Mutating a Minibinder Against a Bacterial DRTGG Domain

The surface that the binder covers on its target, a bacterial DRTGG domain-containing protein, is built mostly from helices and the loops beside them. It is nonpolar toward one side and carries both acidic and basic side chains toward the other. The binder is a helical miniprotein of 76 residues. All structures and binding effects described here are computed, and none has been measured.

Target sequence: MTLNEIKDILQAEVLTSNFDTDMHIEKVCSTDLMSDVLAFSQSGDLLLTGLVDGAAVRTADIAHVKAIVFVRGKRPSKETITLADEKNIPLLATKLSMFETCGRLYVNKLQTSINAG

Starting binder sequence: SRARRRRQIEVIRRMGDPAFNLLLEAADGMSPEELEAEGREMGVSEAEIAEVKELQRSNPSNDELKELIREFGRSQ

Backbone model:
């Protein structure tokens, strides 16, 4: 599934200036705990999270996450967006809850990397 | 060495969340002086600031320190 398709499914706003519409996503990690991202995500995952600070972007970079969707209408600071652009990690924001976000992606055949709970 | 790597992972495992966030900034290349200032502003203890600086010194490229953090995550 492409990142552009994910944006449309989630009715998401693109926050970063460099948005690769053709970026391919196969698996998803959903968590608010950065330790879970390090332990359970796979390289190339999409991260769904409510944590909007720079730690989310830095953790994503370390774990080789491809892109991040912030849920519940949360928006990171301009500094965090700039950091993500520097690391080539697209950021999106959706007003959907974590449950609705996961649900929409699941019915569109995205797989969880590991069910962390 | 493997023994040193194991000890470094144990240091990370014992960190509180503010210290771990400071370690993420260290892996992104923040200077030791900036780490001190940011760590104090975040309420990180002087002992934990010193640990972050030592991990950065012992893993002097950003990629080395990122790999240490990744290894810590996999050990969870």
């Amino acid at each position: 599934m492409t990142l552009n398709e994910i944006k449309d499914i989630l009715q998401a706003e693109v926050l970063t200036s460099n948005f690769d519409t053709d970026m391919h996503i196969e698996k998803v990690c959903s968590t608010d705990l950065m330790s879970d991202v390090l332990a359970f995500s796979q390289s190339g995952d999409l991260l769904l999270t409510g944590l909007v600070d720079g730690a989310a972007v830095r953790t994503a970079d370390i774990a080789h996450v491809k892109a991040i969707v912030f849920v519940r209408g949360k928006r990171p600071s301009k500094e965090t967006i700039t950091l993500a652009d520097e690391k080539n990690i697209p950021l999106l924001a959706t007003k959907l809850s974590m449950f609705e976000t996961c649900g929409r992606l699941y019915v569109n055949k995205l797989q969880t990397s590991i069910n962390a709970g | 060495s493997r023994a040193r790597r194991r000890r470094q992972i144990e240091v990370i495992r014992r960190m509180g969340d503010p210290a771990f966030n400071l370690l993420l900034e260290a892996a992104d290349g923040m200077s030791p002086e900036e780490l001190e200032a940011e760590g104090r502003e975040m309420g990180v203890s002087e002992a934990e600031i010193a640990e972050v600086k030592e991990l950065q010194r012992s893993n002097p490229s950003n990629d080395e320190l990122k790999e240490l953090i990744r290894e810590f995550g996999r050990s969870q």

At the outset, the binder's second helix presents Phe20, Leu24, Glu25 and Asp28 to the target, and its fifth helix presents Lys66, Ile69 and Arg70. Each variant makes one mutation in the working design, the best sequence so far, and is compared with it.

Variant 1. E25Y replaces a glutamate in the binder's second helix that lies against target Arg58. The variant ranks higher and becomes the working design. Tyr25 still rests on Arg58, but it also covers target Gly54 and Ala55 and forms a hydrogen bond with target Asp53. A flat ring probably suits the exposed surface over these small residues. Other contacts shift too: binder Phe20 gains target Met34 and Ser35, and binder Asp17 reaches target Leu33.

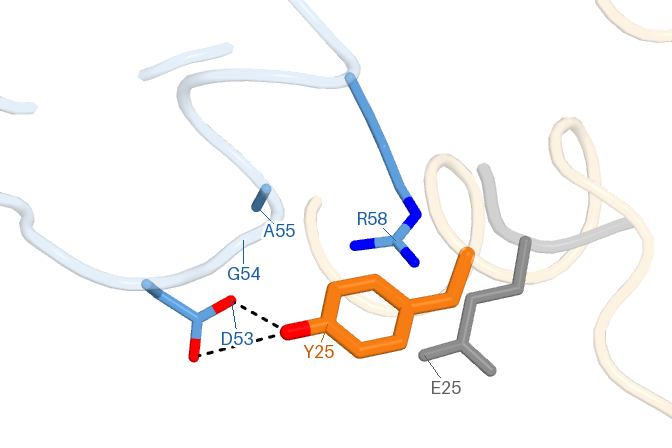
E25Y beside target Asp53, Gly54, Ala55 and Arg58, with the old side chain in gray, the new one in orange and target residues in blue. Only one of the repeated predictions is pictured each time, with dashes for its possible hydrogen bonds; the text goes by what most predictions agree on, which may be fewer bonds.

Variant 2. N62Q lengthens an asparagine in the binder's fifth helix that has no lasting contact with the target. The mutation is predicted to be harmless, with no real gain, and is not kept. Gln62 also stays clear of the target. A few contacts lapse elsewhere, including that of binder Asp17 with target Leu33, at no apparent cost.

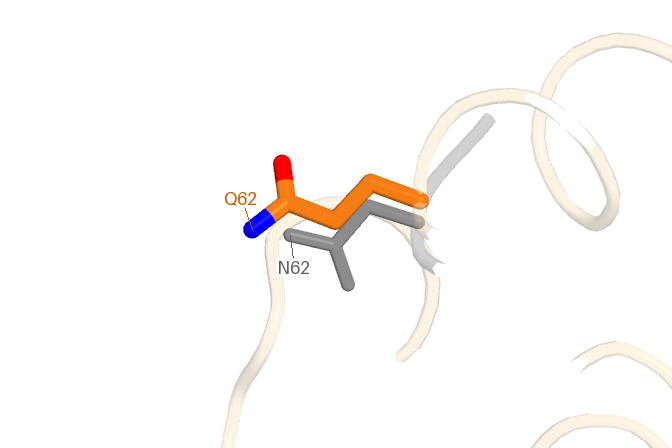
N62Q, with no target residue near enough to draw.

Variant 3. E34Q removes a negative charge from the binder's third helix, where Glu34 makes no regular contact with the target. The variant scores about level with the working design, which stays as it is. Gln34 finds no partner either, so the charge at this position seems to matter little.

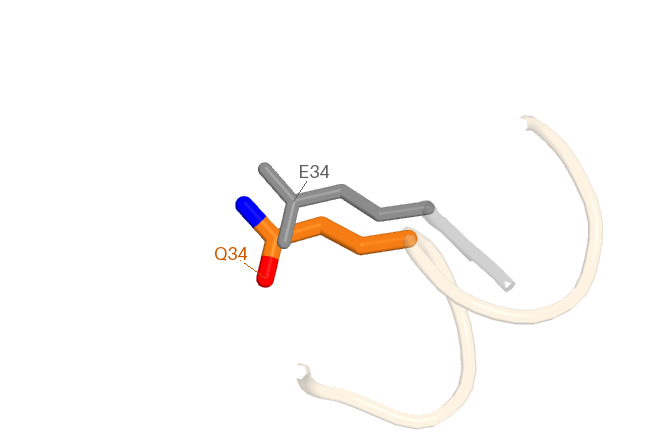
E34Q, with no target residue in range of the close-up.

Variant 4. N59L puts a nonpolar side chain in place of a binder loop asparagine that does not engage the target. The ranking is essentially unchanged, and Asn59 stays. The leucine likewise makes no persistent contact, and a hydrophobic group has little to offer an interface unless there is a surface to bury it against.

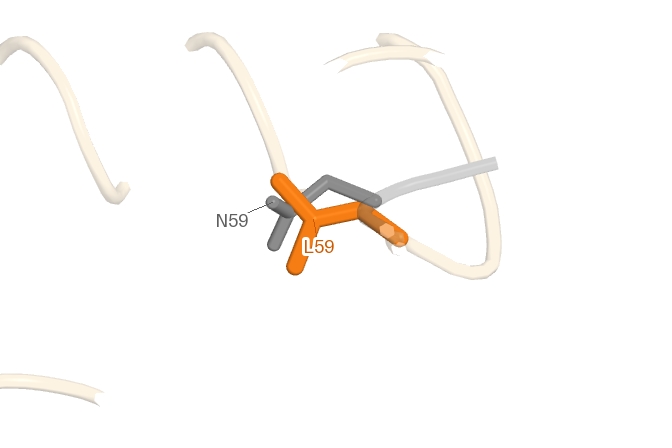
L59 in place of Asn59 (N59L), with no target residue close enough to show.

Variant 5. L24G removes the side chain of Leu24, which projects from the binder's second helix onto target Met34, Ala55 and Thr59. This variant underperforms in silico and is set aside. Gly24 only grazes target Arg58 and Ile62. The lost nonpolar packing is a likely cause, and glycine's flexibility may also weaken the helix.

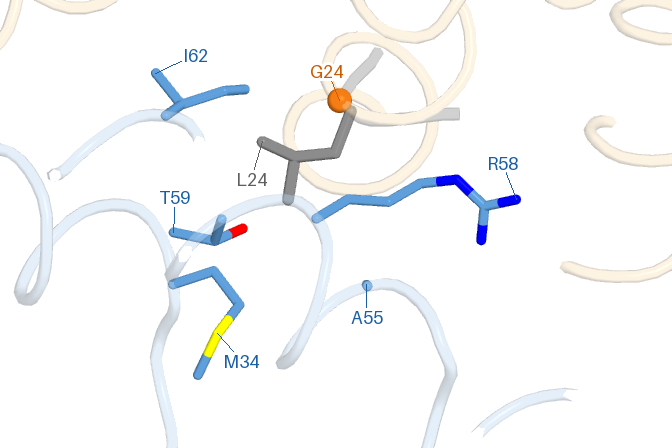
L24G among target Met34, Ala55, Arg58, Thr59 and Ile62.

Variant 6. F20L exchanges an aromatic side chain for an aliphatic one in the binder's second helix, where Phe20 sits against target Met34, Ser35 and Leu38. The variant scores far below the working design. Leu20 keeps Ser35 and Leu38 but misses Met34, which binder Leu24 also loses. New contacts elsewhere do not compensate. This patch appears to need the breadth of a ring, beyond simple hydrophobicity, and Phe20 is retained.

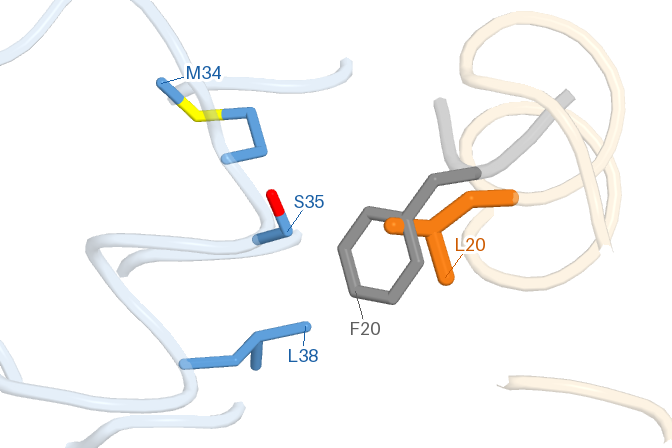
F20L next to target Met34, Ser35 and Leu38.

Variant 7. D17Y enlarges a residue in the binder's second helix that touches target Leu33. The mutation is predicted to be harmful and is dropped. Tyr17 merely brushes target Leu51, Asp53 and Ala55. Meanwhile, binder Phe20 loses target Met34 and Ser35, and binder Asn21 loses Ala55. The bulky ring may push the binder into a different seating, giving up established packing for little return.

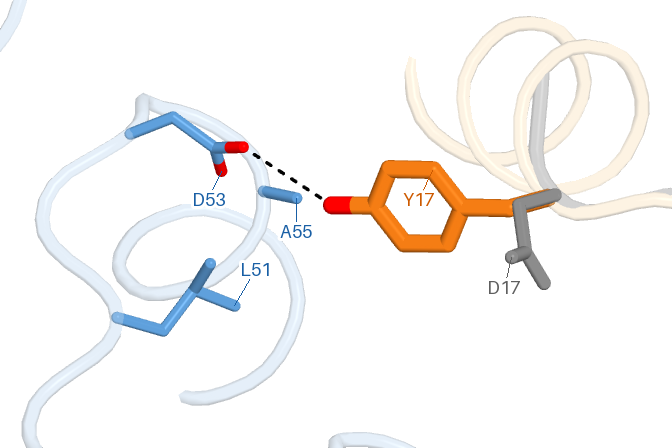
D17Y with target Leu51, Asp53 and Ala55, the old binder superimposed on the new pose.

Variant 8. E38R reverses the charge of Glu38, in the binder's third helix, which lies near the similarly negative target Asp53. The variant outperforms the working design in silico and takes its place. Arg38 has no stable contact with the target, but the like-charge pairing is gone, and binder Tyr25 gains a hydrogen bond to the backbone of target Gly54. Better electrostatics may contribute, although the same pairing lapses in variants 2 and 3 without benefit, so the explanation is tentative.

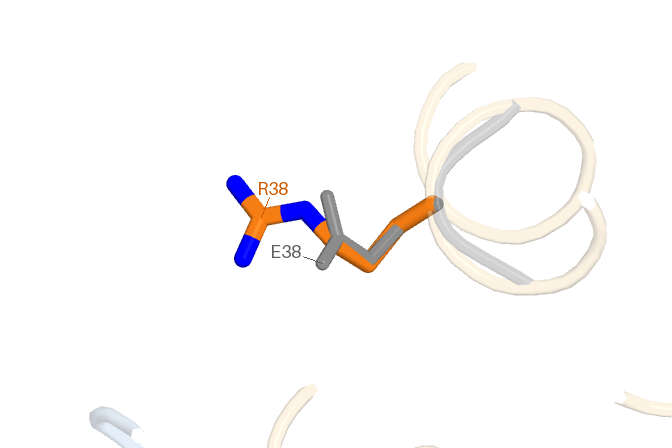
E38R, with no target residue near enough to appear.

Variant 9. K66Y alters the binder's fifth helix, where Lys66 forms a salt bridge with target Asp61, leans on Ile62 and sits near the like charge of Lys87. The variant ranks far lower, and the lysine stays. The modelling yields no reliable placement of this binder, so new contacts cannot be assigned. Tyrosine cannot make the salt bridge, and its rigid ring may fit poorly where a flexible chain lay.

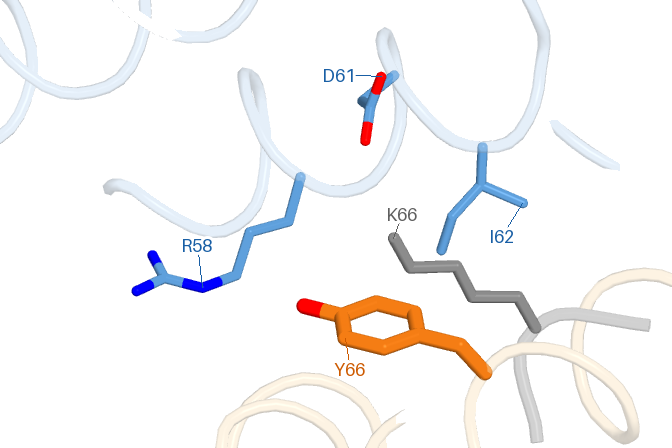
K66Y in the vicinity of target Arg58, Asp61 and Ile62.

Variant 10. L24V shortens binder Leu24, which contacts target Met34, Ala55 and Thr59. The mutation is predicted to be helpful and joins E25Y and E38R in the working design. Val24 packs against different partners, target Arg58 and Ile62. Taken with the glycine variant, this suggests that the position needs nonpolar bulk, but that a compact, branched side chain fits more comfortably than leucine.

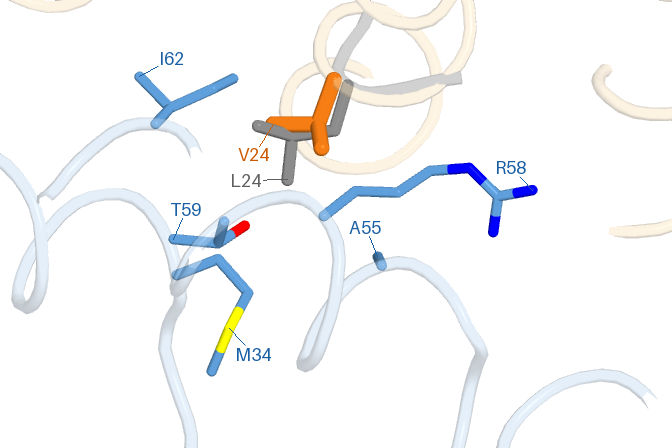
L24V surrounded by target Met34, Ala55, Arg58, Thr59 and Ile62.

Variant 11. D28E adds a methylene group to Asp28 in the binder's second helix. The aspartate rests on target Arg58 and forms salt bridges with it and Lys87, close to the negative Asp61. The variant scores below the working design and is not adopted. Glu28 keeps the bridge to Lys87 but loses the one to Arg58. Binder Lys66 also loses its bridge to Asp61, and binder Val24 leaves Ile62. The longer side chain probably misplaces the charge within a closely spaced network.

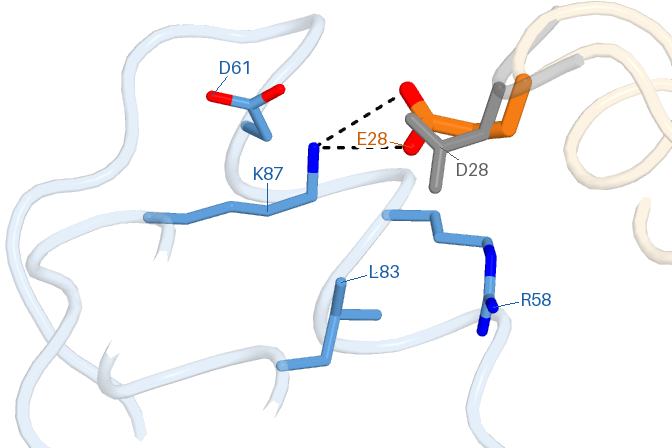
D28E with target Arg58, Asp61, Leu83 and Lys87.

Variant 12. A27Y introduces a ring into the binder's second helix at Ala27, which only just reaches target Ile62. The mutation is predicted to be very harmful, so the alanine remains. Yet Tyr27 packs against target Arg58 and Ile62 and forms hydrogen bonds with Asp61 and Lys87. These contacts do not explain the result. The ring may crowd the charged cluster, or bury polar groups that are better left in water.

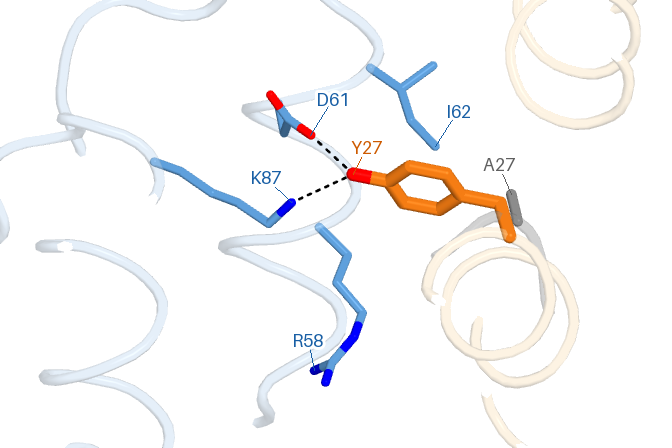
A27Y alongside target Arg58, Asp61, Ile62 and Lys87.

Variant 13. Y25R replaces binder Tyr25, which lies across target Asp53, Gly54, Ala55 and Arg58 and hydrogen bonds to Asp53 and the Gly54 backbone. The variant underperforms by a wide margin in silico, and the tyrosine is kept. Arg25 makes a salt bridge with Asp53, but it leaves Gly54 and Ala55 and brings its positive charge up against Arg58. Since both glutamate and arginine trail tyrosine here, coverage by the ring seems to count for more than charge of either sign.

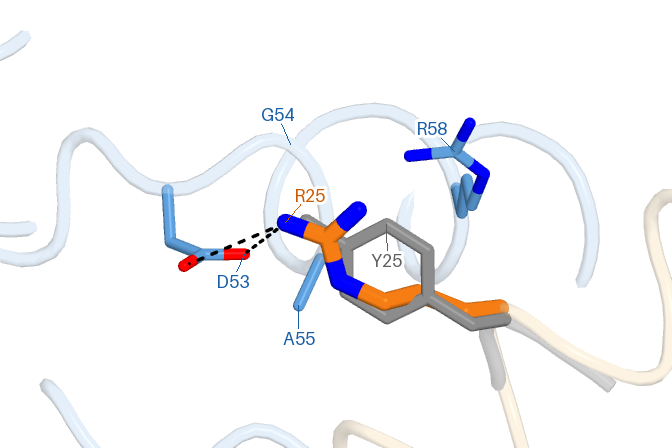
Y25R facing target Asp53, Gly54, Ala55 and Arg58.

Variant 14. K66N puts a short, neutral side chain in place of binder Lys66, which pairs with target Asp61 and lies along Ile62, near Lys87. The variant ranks lower and is discarded. Asn66 makes only glancing contact with Ile62 and no salt bridge. Both replacements tried here remove the positive charge, which suggests that lysine's reach to Asp61 outweighs any repulsion from Lys87.

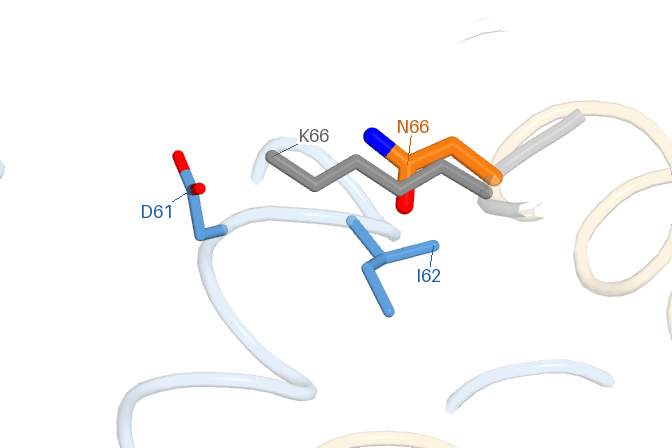
K66N near target Asp61 and Ile62.

Variant 15. F72K places a charge in the binder's fifth helix, where Phe72 rests against target Ser35. The variant scores well below the working design, a large drop, and is not carried forward. Lys72 hardly reaches Ser35. That loss seems too small to account for the outcome, so the phenylalanine may also support the binder's own packing or shield the edge of the nonpolar patch.

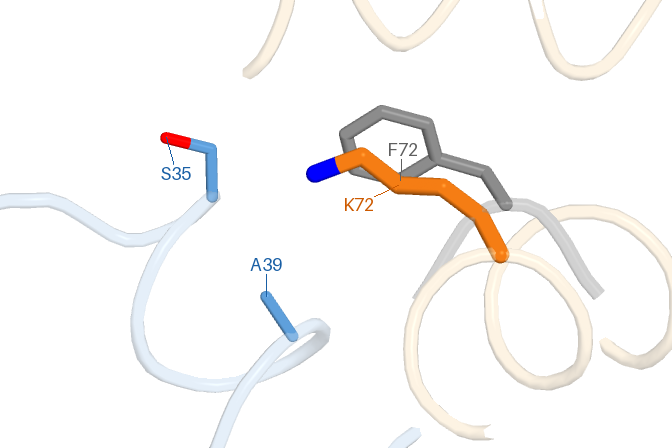
F72K beside target Ser35 and Ala39.

Variant 16. V24H swaps binder Val24, which contacts target Arg58 and Ile62, for a polar ring. The result ranks much lower, leaving the working design unchanged. His24 keeps both partners and adds packing and a hydrogen bond with target Thr59, but binder Asp17 loses target Leu33 and binder Phe72 loses Ser35. Histidine is probably too large and polar for a site where valine surpasses leucine.

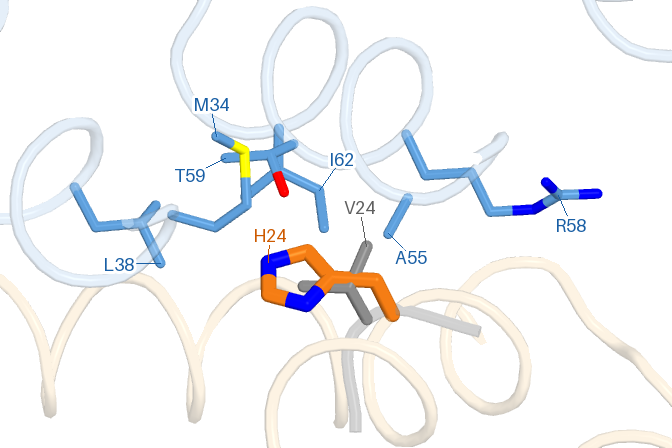
V24H among target Met34, Leu38, Ala55, Arg58, Thr59 and Ile62.

The best design overall carries E25Y, E38R and L24V. It ranks far higher than the starting binder, and its interface is predicted with confidence.

Final binder sequence: SRARRRRQIEVIRRMGDPAFNLLVYAADGMSPEELEARGREMGVSEAEIAEVKELQRSNPSNDELKELIREFGRSQ

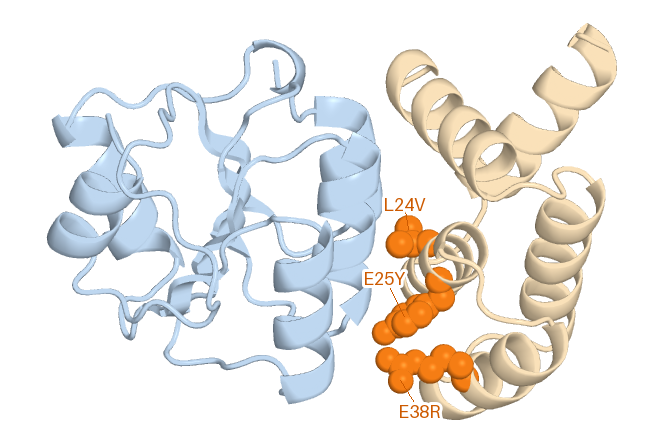
The final complex, with the target in pale blue, the binder in pale orange and the side chains changed by L24V, E25Y and E38R as orange spheres.

For this target, the predictions favor a binder that combines well-fitted nonpolar packing with precisely placed charges. Binder position 20 calls for phenylalanine's broad ring against target Met34, Ser35 and Leu38, with another phenylalanine at position 72 beside Ser35. Position 24 does best with a compact nonpolar side chain, valine, against target Arg58 and Ile62. Position 25 favors tyrosine, which covers target Gly54 and Ala55 while hydrogen bonding to Asp53. On the charged side, a short aspartate at binder position 28 bridges target Arg58 and Lys87, and a long lysine at position 66 reaches Asp61. Arginine is preferred to glutamate at binder position 38. Binder Ile69 and Arg70 also engage target Ile62, though no variant tests them.

The predictions argue against tyrosine at binder positions 17, 27 and 66, glycine or histidine at 24, a charge at 25 or 72, a smaller side chain at 20 and a longer acid at 28. The mutations tried away from the interface, at binder positions 34, 59 and 62, make little difference. Above all, an added hydrogen bond or salt bridge is no guarantee of stronger predicted binding, because the side chain that makes it must also suit the space and the charges around it.